# Nanobody substitutions against a GGDEF domain-containing protein

The target is a GGDEF domain-containing protein from Bacillaceae.

Target sequence: MKIYDEGIFLSHLELEIAKSKRFGYPFSLLVIKAVNPQSHTIALLNSILTANYRSTDLLAQLDNNTYVVLLNGTDEENAQKYLSRLIRKAVSENEIPIVAAITGFEEEDTKNKIMERLMEKMK

Starting nanobody, numbered sequentially along the chain: QVQLVESGGGSVQAGGSLRLSCAASGYLRGYFAVGWFRQAPGKEREGVAALDLIRGTTYYADSVKGRFTVSLDNAKNTVYLQMNSLKPEDTALYYCAALDRYGWEPSRPGSYNYWGQGTQVTVSA

Predicted structure:
Amino acid sequence: MKIYDEGIFLSHLELEIAKSKRFGYPFSLLVIKAVNPQSHTIALLNSILTANYRSTDLLAQLDNNTYVVLLNGTDEENAQKYLSRLIRKAVSENEIPIVAAITGFEEEDTKNKIMERLMEKMK
Amino acid sequence: QVQLVESGGGSVQAGGSLRLSCAASGYLRGYFAVGWFRQAPGKEREGVAALDLIRGTTYYADSVKGRFTVSLDNAKNTVYLQMNSLKPEDTALYYCAALDRYGWEPSRPGSYNYWGQGTQVTVSA
């Protein structure tokens, strides 16, 4: 599975917002940032992320150490279960220090609103 | 949006016990930590106890260690704070909070994005 760029992610996010507003499907966004990354740490994190996302999800990289996942059909509660499993693999099993956050889609969201809400959690 | 509702506050004599409850509208086990905080008049909000749901560890402020116990009932989606051997200095407005981001310290109020309205605890001499 491939890690896509931010442009592809934002295009899919726009579409998913429109679908969710029209049809009521849930989705969630997950952001993961490696803390003080080294090249081997990033390579291992990439491997963990690509091995653990579903074919219906979208994995993208915003910069060298920041990843975002669009979790299709997934409400915030189930997205937190997904992230807890990833945290165990990255932190507990491989000692990769990360910070992470989740937001679920809300009816009033635009692309900018949901991204701002997500990224504000990381400050 | 998750909503947190505290209950169980009240007045008690020093040496007494109270149990605070925090009922959540969302699934608490999906969060990374749940914590209890308190604010006395004229003071800043401070961490009392927290449960790290990822590591399974607990935090207690030094002033409450051995007297207070935090726990989670998954079936009831409720966090509890058992307060024993209460002292007048425990008098405060007690808040429940939930942490939906990983990598922030569970003992700090600034880490938390979801807060209840608070329940008053008053301990008389």

All structures and outcomes described here were computed, and none was measured.

## Candidate 1

The substitutions p.Tyr27Met/p.Phe32Pro, in the nanobody's CDR1 loop, decreased predicted affinity. In the starting design, Tyr27 lay against target Glu77 and Lys81, and Phe32 against target Leu83 and Ile87. The candidate could not be placed reliably, perhaps because proline covers less of that hydrophobic helix face and restricts the backbone. The starting design remained the parent.

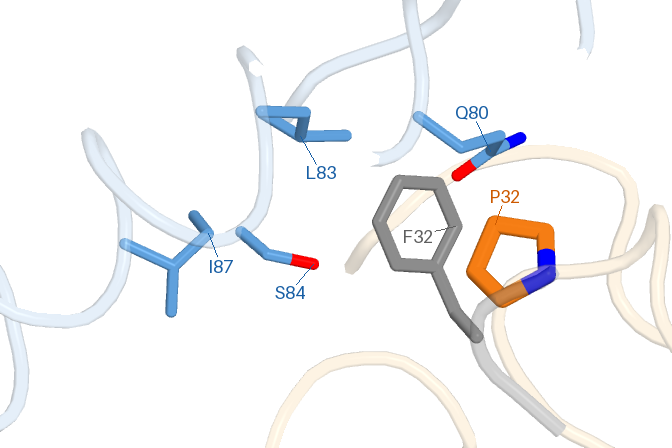
Position 32 in p.Phe32Pro near target Leu83 and Ile87, with the old side chain gray, the new one orange and target residues blue. These views use one predicted model apiece and draw its polar contacts as dashes; some don't hold up in repeat predictions, and the text doesn't count them.

## Candidate 2

With p.Ile54Val/p.Arg55Leu in CDR2, computed binding went up sharply. Val54 kept isoleucine's contact with target Ser84 and added Ile87. Arg55 had found no stable partner, whereas Leu55 rested against target Arg88. Leucine plausibly suited the aliphatic stem of that arginine while removing a nearby like charge, although neither substitution was tested alone.

Elsewhere, binder Tyr27 left the target and Arg29 settled against target Glu77. Both substitutions were carried into the new parent.

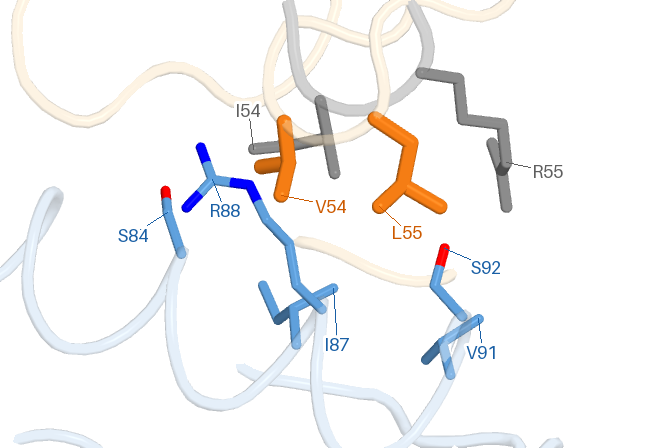
The p.Ile54Val/p.Arg55Leu substitutions beside target Ser84, Ile87 and Arg88.

## Candidate 3

The combination p.Leu55Phe/p.Asp100Asn/p.Tyr102Phe/p.Gly103Leu was predicted to impair binding. Phe55 spread across target Ile87, Arg88, Val91 and Ser92. In CDR3, Asn100 stayed against target Lys121, Phe102 retained the backbone hydrogen bond to target Ala100, and Leu103 reached target Val99.

Binder Trp104, however, lost target Val99 and Met122 and moved to Pro97. That shift, or the loss of negative charge beside Lys121, may have outweighed the added packing. The parent was kept.

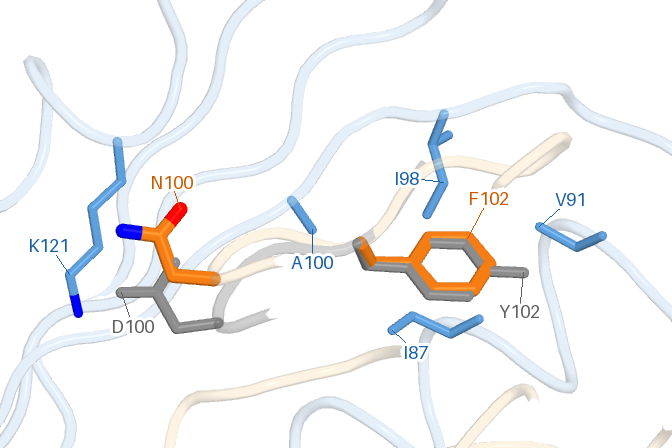
The p.Tyr102Phe/p.Asp100Asn substitutions with target Ile87, Ala100 and Lys121.

## Candidate 4

Predicted affinity decreased with p.Tyr31Ile/p.Phe32Asn. Residue 31 lost its backbone hydrogen bond to target Gln80. Asn32 formed a hydrogen bond to Gln80 but gave up phenylalanine's packing against that residue and target Leu83, Ile87 and Ile102. A small amide was probably a poor exchange for a ring on this largely nonpolar patch, and the pair was dropped.

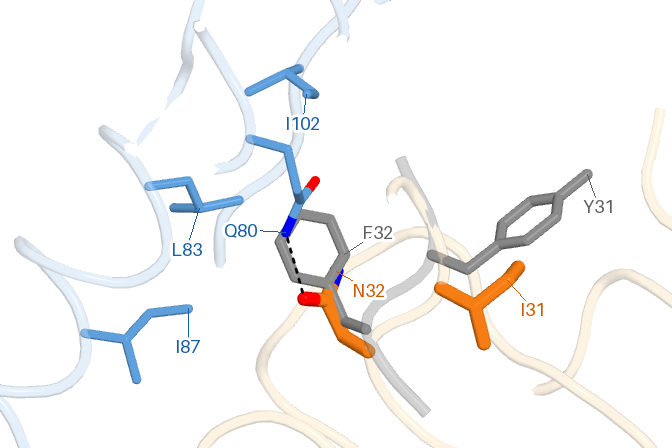
The p.Phe32Asn/p.Tyr31Ile substitutions near target Gln80, Leu83 and Ile87.

## Candidate 5

Computed binding went down steeply with p.Tyr31Phe/p.Phe32Val/p.Arg101Leu/p.Tyr102Arg, and no dependable complex emerged. In the parent, Arg101 hydrogen-bonded to the backbone of target Lys121 and Lys123, while Tyr102 lay against target Ile87, Ile98 and Ala100. Leucine has no side-chain hydrogen-bond donor, arginine brought charge to a hydrophobic site, and valine shortened residue 32. Any of these could have contributed.

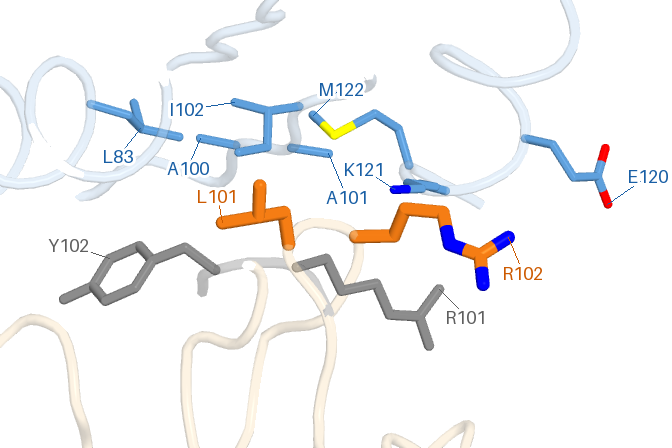
The p.Tyr102Arg/p.Arg101Leu substitutions overlaid on the parent's pose, near target Ala100 and Lys121.

## Candidate 6

The set p.Leu28Glu/p.Tyr31His/p.Phe32Val/p.Tyr102Asp greatly decreased predicted affinity. Leu28 had only grazed target Gln80, and Tyr31 had bonded to it through the backbone. The candidate's position was unresolved, but the likelier causes were the loss of the rings at 32 and 102 and the cost of burying aspartate among nonpolar residues.

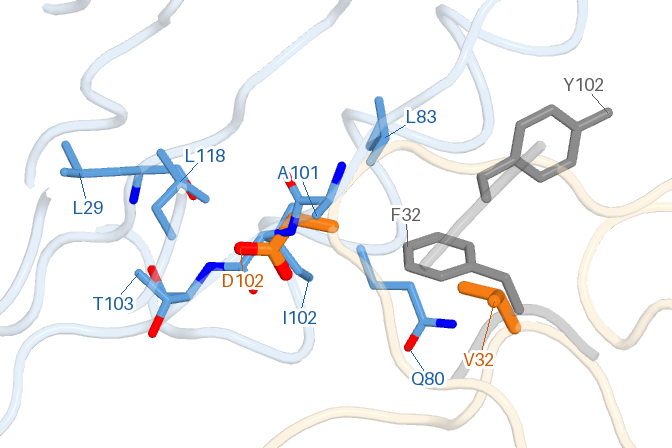
The p.Tyr102Asp/p.Phe32Val substitutions superimposed on the parent's pose, with target Leu83 and Ile102.

## Candidate 7

In CDR3, p.Tyr102Gly/p.Gly103Phe was predicted to impair binding severely, leaving no credible binding mode. Tyr102 had bridged the target's helix at Ile87 and its strand at Ile98 and Ala100, whereas Gly103 merely brushed that strand. A ring one position later apparently could not replace the tyrosine, and glycine may have loosened the backbone pairing with Ala100.

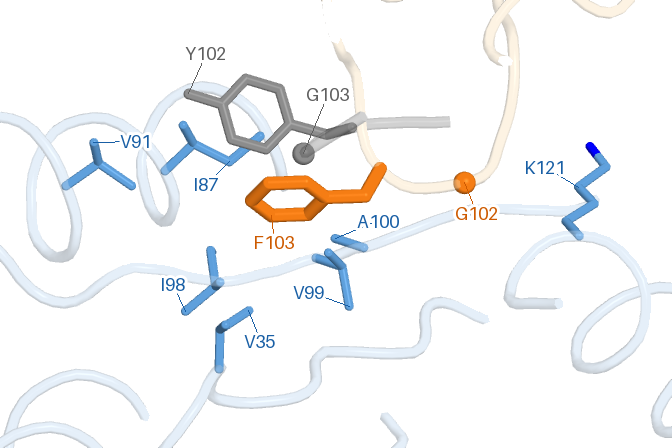
The p.Tyr102Gly/p.Gly103Phe substitutions laid onto the parent's pose, beside target Ile87, Ile98 and Val99.

## Candidate 8

A large fall in computed binding followed p.Arg29His/p.Gly30Leu/p.Phe32Met/p.Arg101Pro. The parent's Arg29 formed a salt bridge with target Glu77, and its Gly30 a backbone hydrogen bond with target Gln80. With no trustworthy structure, the causes could not be separated. Methionine, though hydrophobic, lacks phenylalanine's flat face, and proline may have distorted CDR3 besides removing arginine's hydrogen bonds.

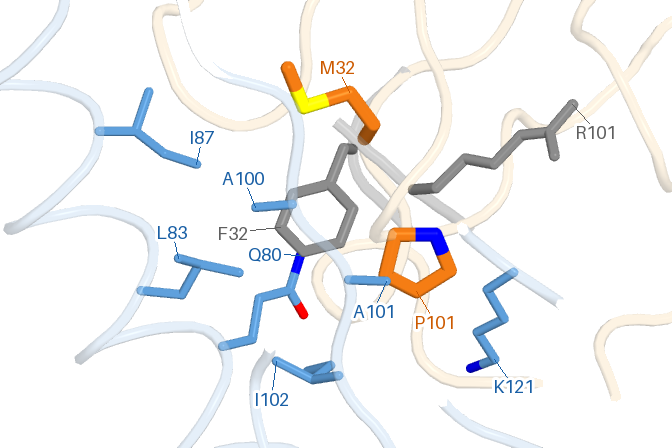
The p.Arg101Pro/p.Phe32Met substitutions in the parent's pose, with target Leu83, Ile87 and Lys121.

## Candidate 9

With p.Val54Asp/p.Tyr102Phe, predicted affinity decreased markedly and the nanobody had no well-defined position. Phe102 had preserved tyrosine's contacts in candidate 3, so Asp54 was the stronger suspect. It put a carboxylate, costly to strip of water, where valine had nestled against target Ser84 and Ile87.

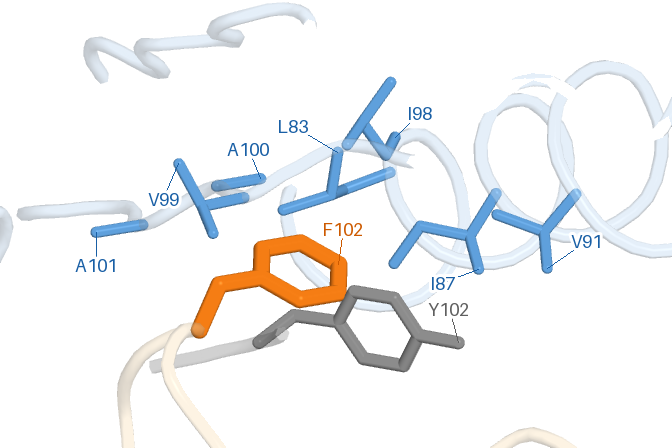
The p.Tyr102Phe substitution overlaid on the parent's pose, near target Ile87, Ile98 and Ala100.

## Candidate 10

The substitutions p.Gly30Val/p.Phe32His/p.Val54Arg/p.Tyr102Thr sent computed binding far down, and the arrangement of the complex was uncertain. Binder residues 32, 54 and 102 had all converged on target Ile87. Making them more polar together probably dismantled the hydrophobic cluster around it. Any effect of Val30 near target Gln80 could not be distinguished.

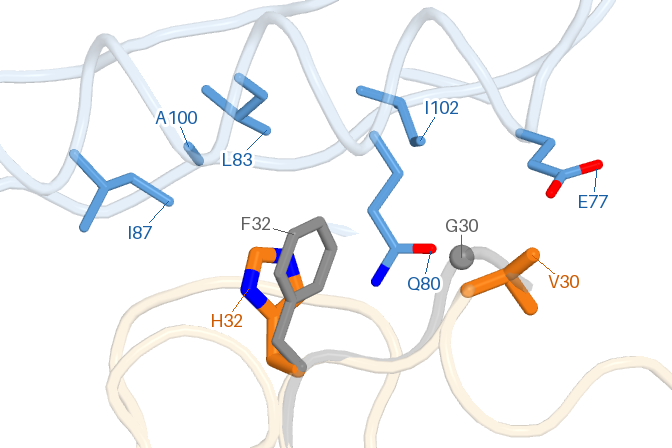
The p.Gly30Val/p.Phe32His substitutions mapped onto the parent's pose, with target Gln80, Leu83 and Ile87.

## Candidate 11

Introducing p.Arg29Gln/p.Phe32Asp/p.Asp100Tyr/p.Arg101Lys was predicted to impair binding heavily and gave no convincing complex. Asp32 placed charge at the site facing target Leu83 and Ile87, a likely penalty. Gln29 and Tyr100 removed charges that had complemented target Glu77 and Lys121, respectively. Lys101 stayed positive but lacked arginine's broad hydrogen-bonding group.

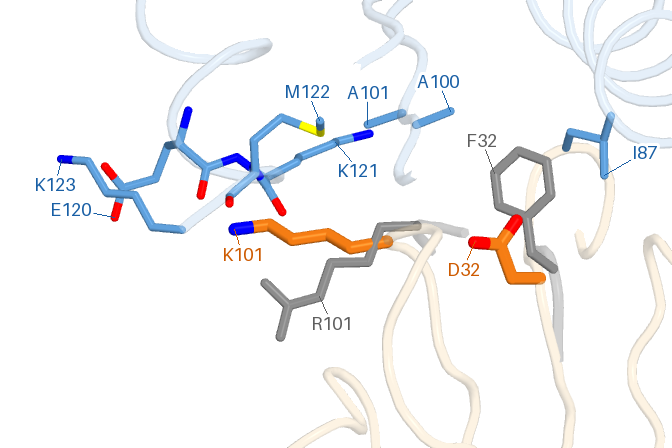
The p.Arg101Lys/p.Phe32Asp substitutions superimposed on the parent's pose, near target Ile87, Lys121 and Lys123.

## Candidate 12

Predicted affinity decreased substantially with p.Phe32Met/p.Arg101Ile/p.Tyr102Thr/p.Gly103Glu. No reliable placement was found. Both rings adjoining target Ile87 were gone, Ile101 could not reproduce arginine's bonds to the target backbone, and Glu103 introduced charge near target Ile98 and Val99. These losses may have compounded one another.

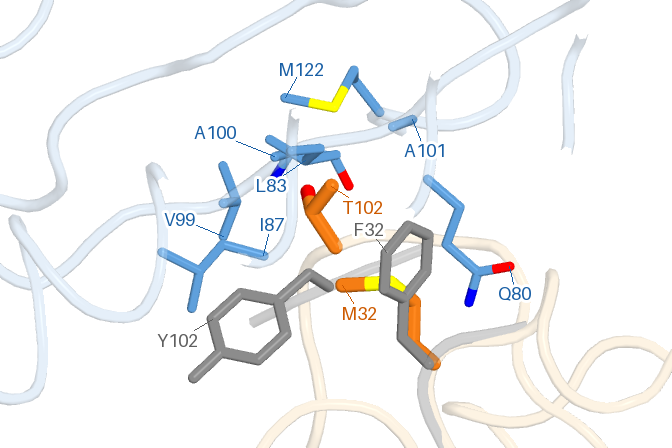
The p.Tyr102Thr/p.Phe32Met substitutions laid onto the parent's pose, with target Leu83, Ile87 and Ala100.

## Candidate 13

For p.Tyr102Leu/p.Gly103Phe, computed binding went down drastically and the interface was again undefined. Leucine kept position 102 hydrophobic, yet this did not rescue the Phe103 shared with candidate 7. Either the site between target Ile87 and Ala100 needed an aromatic shape, or Phe103 crowded the neighboring strand, or both. The parent was still candidate 2.

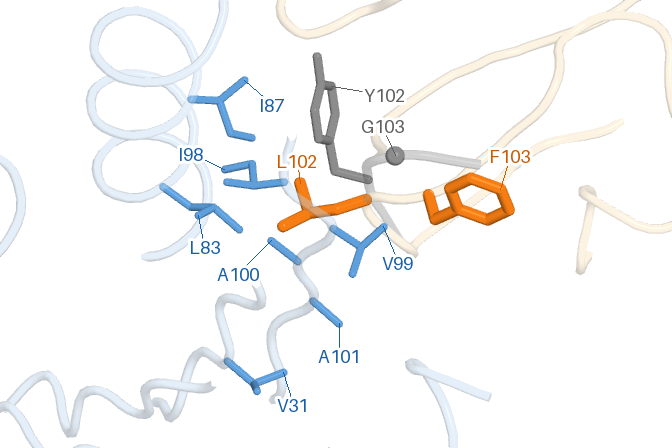
The p.Tyr102Leu/p.Gly103Phe substitutions in the parent's pose, beside target Ile87, Ile98 and Val99.

## Candidate 14

The combination p.Tyr27Thr/p.Arg29Ser/p.Tyr31Phe/p.Leu53Thr was predicted to improve binding. Ser29 exchanged arginine's salt bridge with target Glu77 for a backbone hydrogen bond to target Gln80. Phe31 only skimmed Gln80, losing the bond Tyr31 had made. Residues 27 and 53 had no lasting target contact before or after.

Elsewhere, binder Val54 gained target Arg88, Leu55 gained Val91 and Arg101 gained Val99, while Trp104 lost Met122. The benefit may have come indirectly, from better seating of the loops. All four substitutions passed into the new parent.

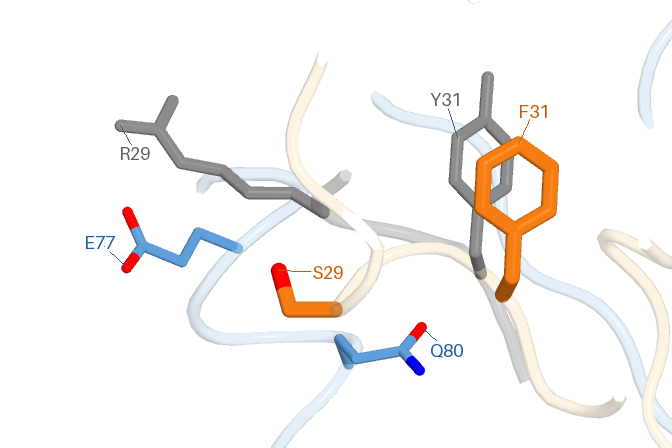
The p.Arg29Ser/p.Tyr31Phe substitutions beside target Glu77 and Gln80.

## Candidate 15

With p.Leu28Ile/p.Gly30Arg/p.Trp104Gly/p.Pro106Arg, predicted affinity increased. Gly30 had scarcely reached target Gln80, whereas Arg30 made a backbone hydrogen bond to it and a salt bridge with target Glu76. Pairing a long, positive side chain with that helix glutamate was the most plausible gain, though it was not isolated.

Trp104 had already lost its hold on the target, and Gly104 lightly touched target Ile98 and Val99. Residues 28 and 106 remained without steady partners. This candidate became the parent.

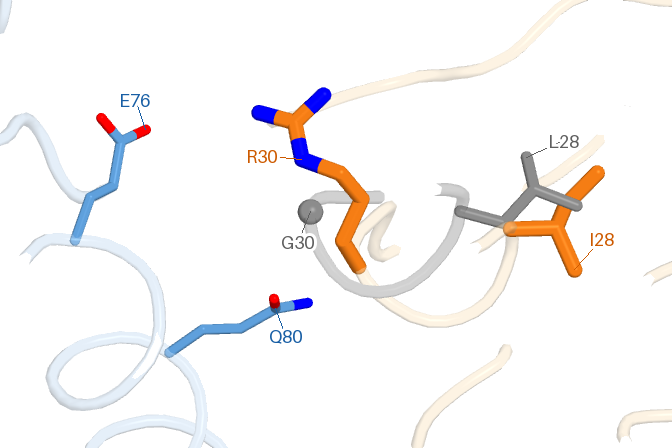
The p.Gly30Arg/p.Leu28Ile substitutions with target Glu76 and Gln80.

## Candidate 16

Computed binding went down with p.Phe31Tyr/p.Arg101Ser. Either ring at 31 made only glancing contact with target Gln80. Arg101 had stretched across target Val99, Lys121 and Met122 to hydrogen-bond with the Lys123 backbone. Ser101 reached only Lys121, touching it and bonding to its backbone. Lost reach was the probable cause, and neither substitution was retained.

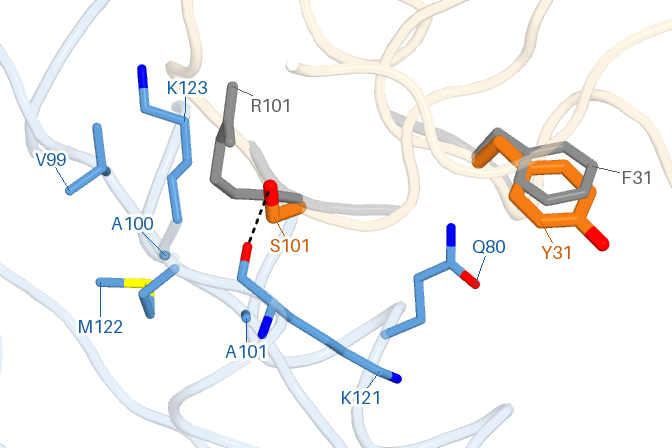
The p.Arg101Ser/p.Phe31Tyr substitutions with target Gln80, Val99 and Lys121 to Lys123.

## Candidate 17

The set p.Phe31Leu/p.Leu55Tyr/p.Gly103Lys/p.Gly104Leu was predicted to impair binding greatly and could not be positioned with confidence. Phe31 had been peripheral, but Leu55 had fitted against target Ile87, Arg88 and Val91, where tyrosine may have been too bulky. Replacing both glycines could also have crowded target Ile98 and Val99 or strained CDR3. The parent was unchanged.

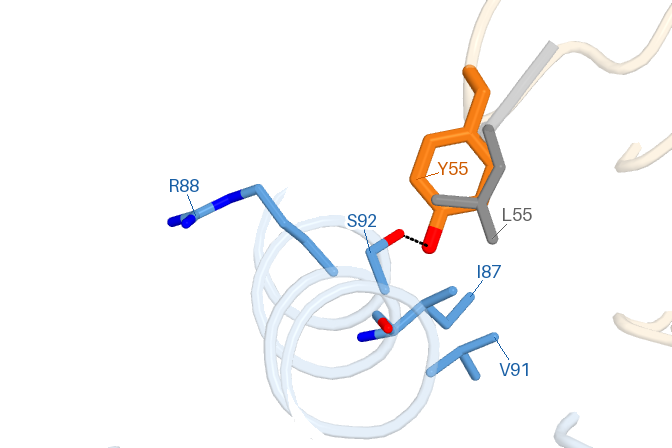
The p.Leu55Tyr substitution near target Ile87, Arg88, Val91 and Ser92.

## Candidate 18

Predicted affinity decreased sharply with p.Arg30Gly/p.Tyr102Val, and no clear binding mode remained. Gly30 removed the charge that had paired with target Glu76, but earlier parents had tolerated glycine there. Val102 was therefore the likelier cause, being presumably too short to span target Ile87, Ile98 and Ala100.

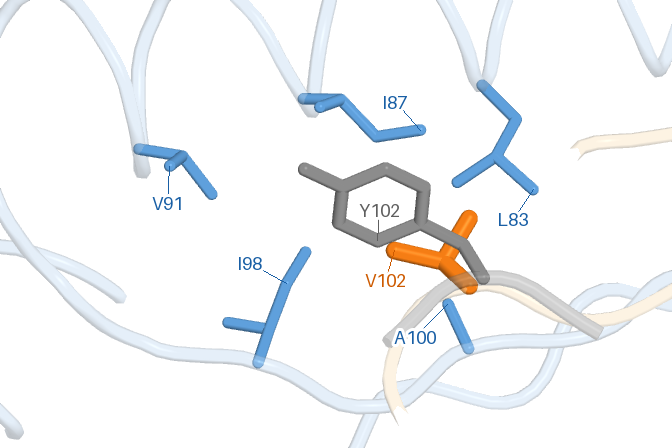
The p.Tyr102Val substitution among target Ile87, Ile98 and Ala100.

## The final design and the target's preferences

Candidate 15 was the best design, with a confidently modelled interface and much higher predicted affinity than the starting nanobody. It accumulated the substitutions of candidates 2, 14 and 15.

Final sequence: QVQLVESGGGSVQAGGSLRLSCAASGTISRFFAVGWFRQAPGKEREGVAALDTVLGTTYYADSVKGRFTVSLDNAKNTVYLQMNSLKPEDTALYYCAALDRYGGERSRPGSYNYWGQGTQVTVSA

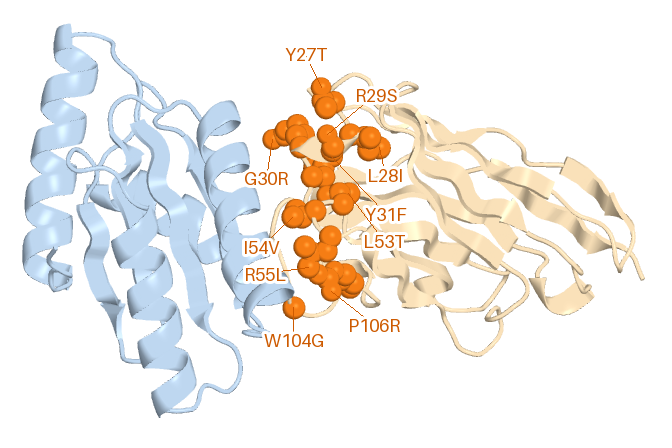
The final complex, with the target pale blue, the binder pale orange and side chains that differ from the start as orange spheres.

The predictions favored a hydrophobic cluster around target Ile87. Binder Phe32 covered the helix at Gln80, Leu83 and Ile87, while Tyr102 linked that helix to the adjacent strand and paired its backbone with target Ala100. Every candidate replacing either ring fared worse, although always alongside other changes. Modest aliphatic side chains, Val54 and Leu55, completed the cluster against target Ser84, Ile87, Arg88 and Val91.

At the edges, the predictions favored binder Arg30 opposite target Glu76, backbone hydrogen bonds from residues 29 and 30 to target Gln80, Asp100 opposite target Lys121, and a long Arg101 reaching the backbone of target Lys123. The original side chains of binder Tyr27, Arg29 and Trp104 were dispensable.

The patterns to avoid, as far as combined substitutions could reveal them, were charged or small polar residues at binder positions 32, 54 and 102, loss of the rings at 32 and 102, larger rings at 55, loss of arginine at 101, and bulk in place of Gly103.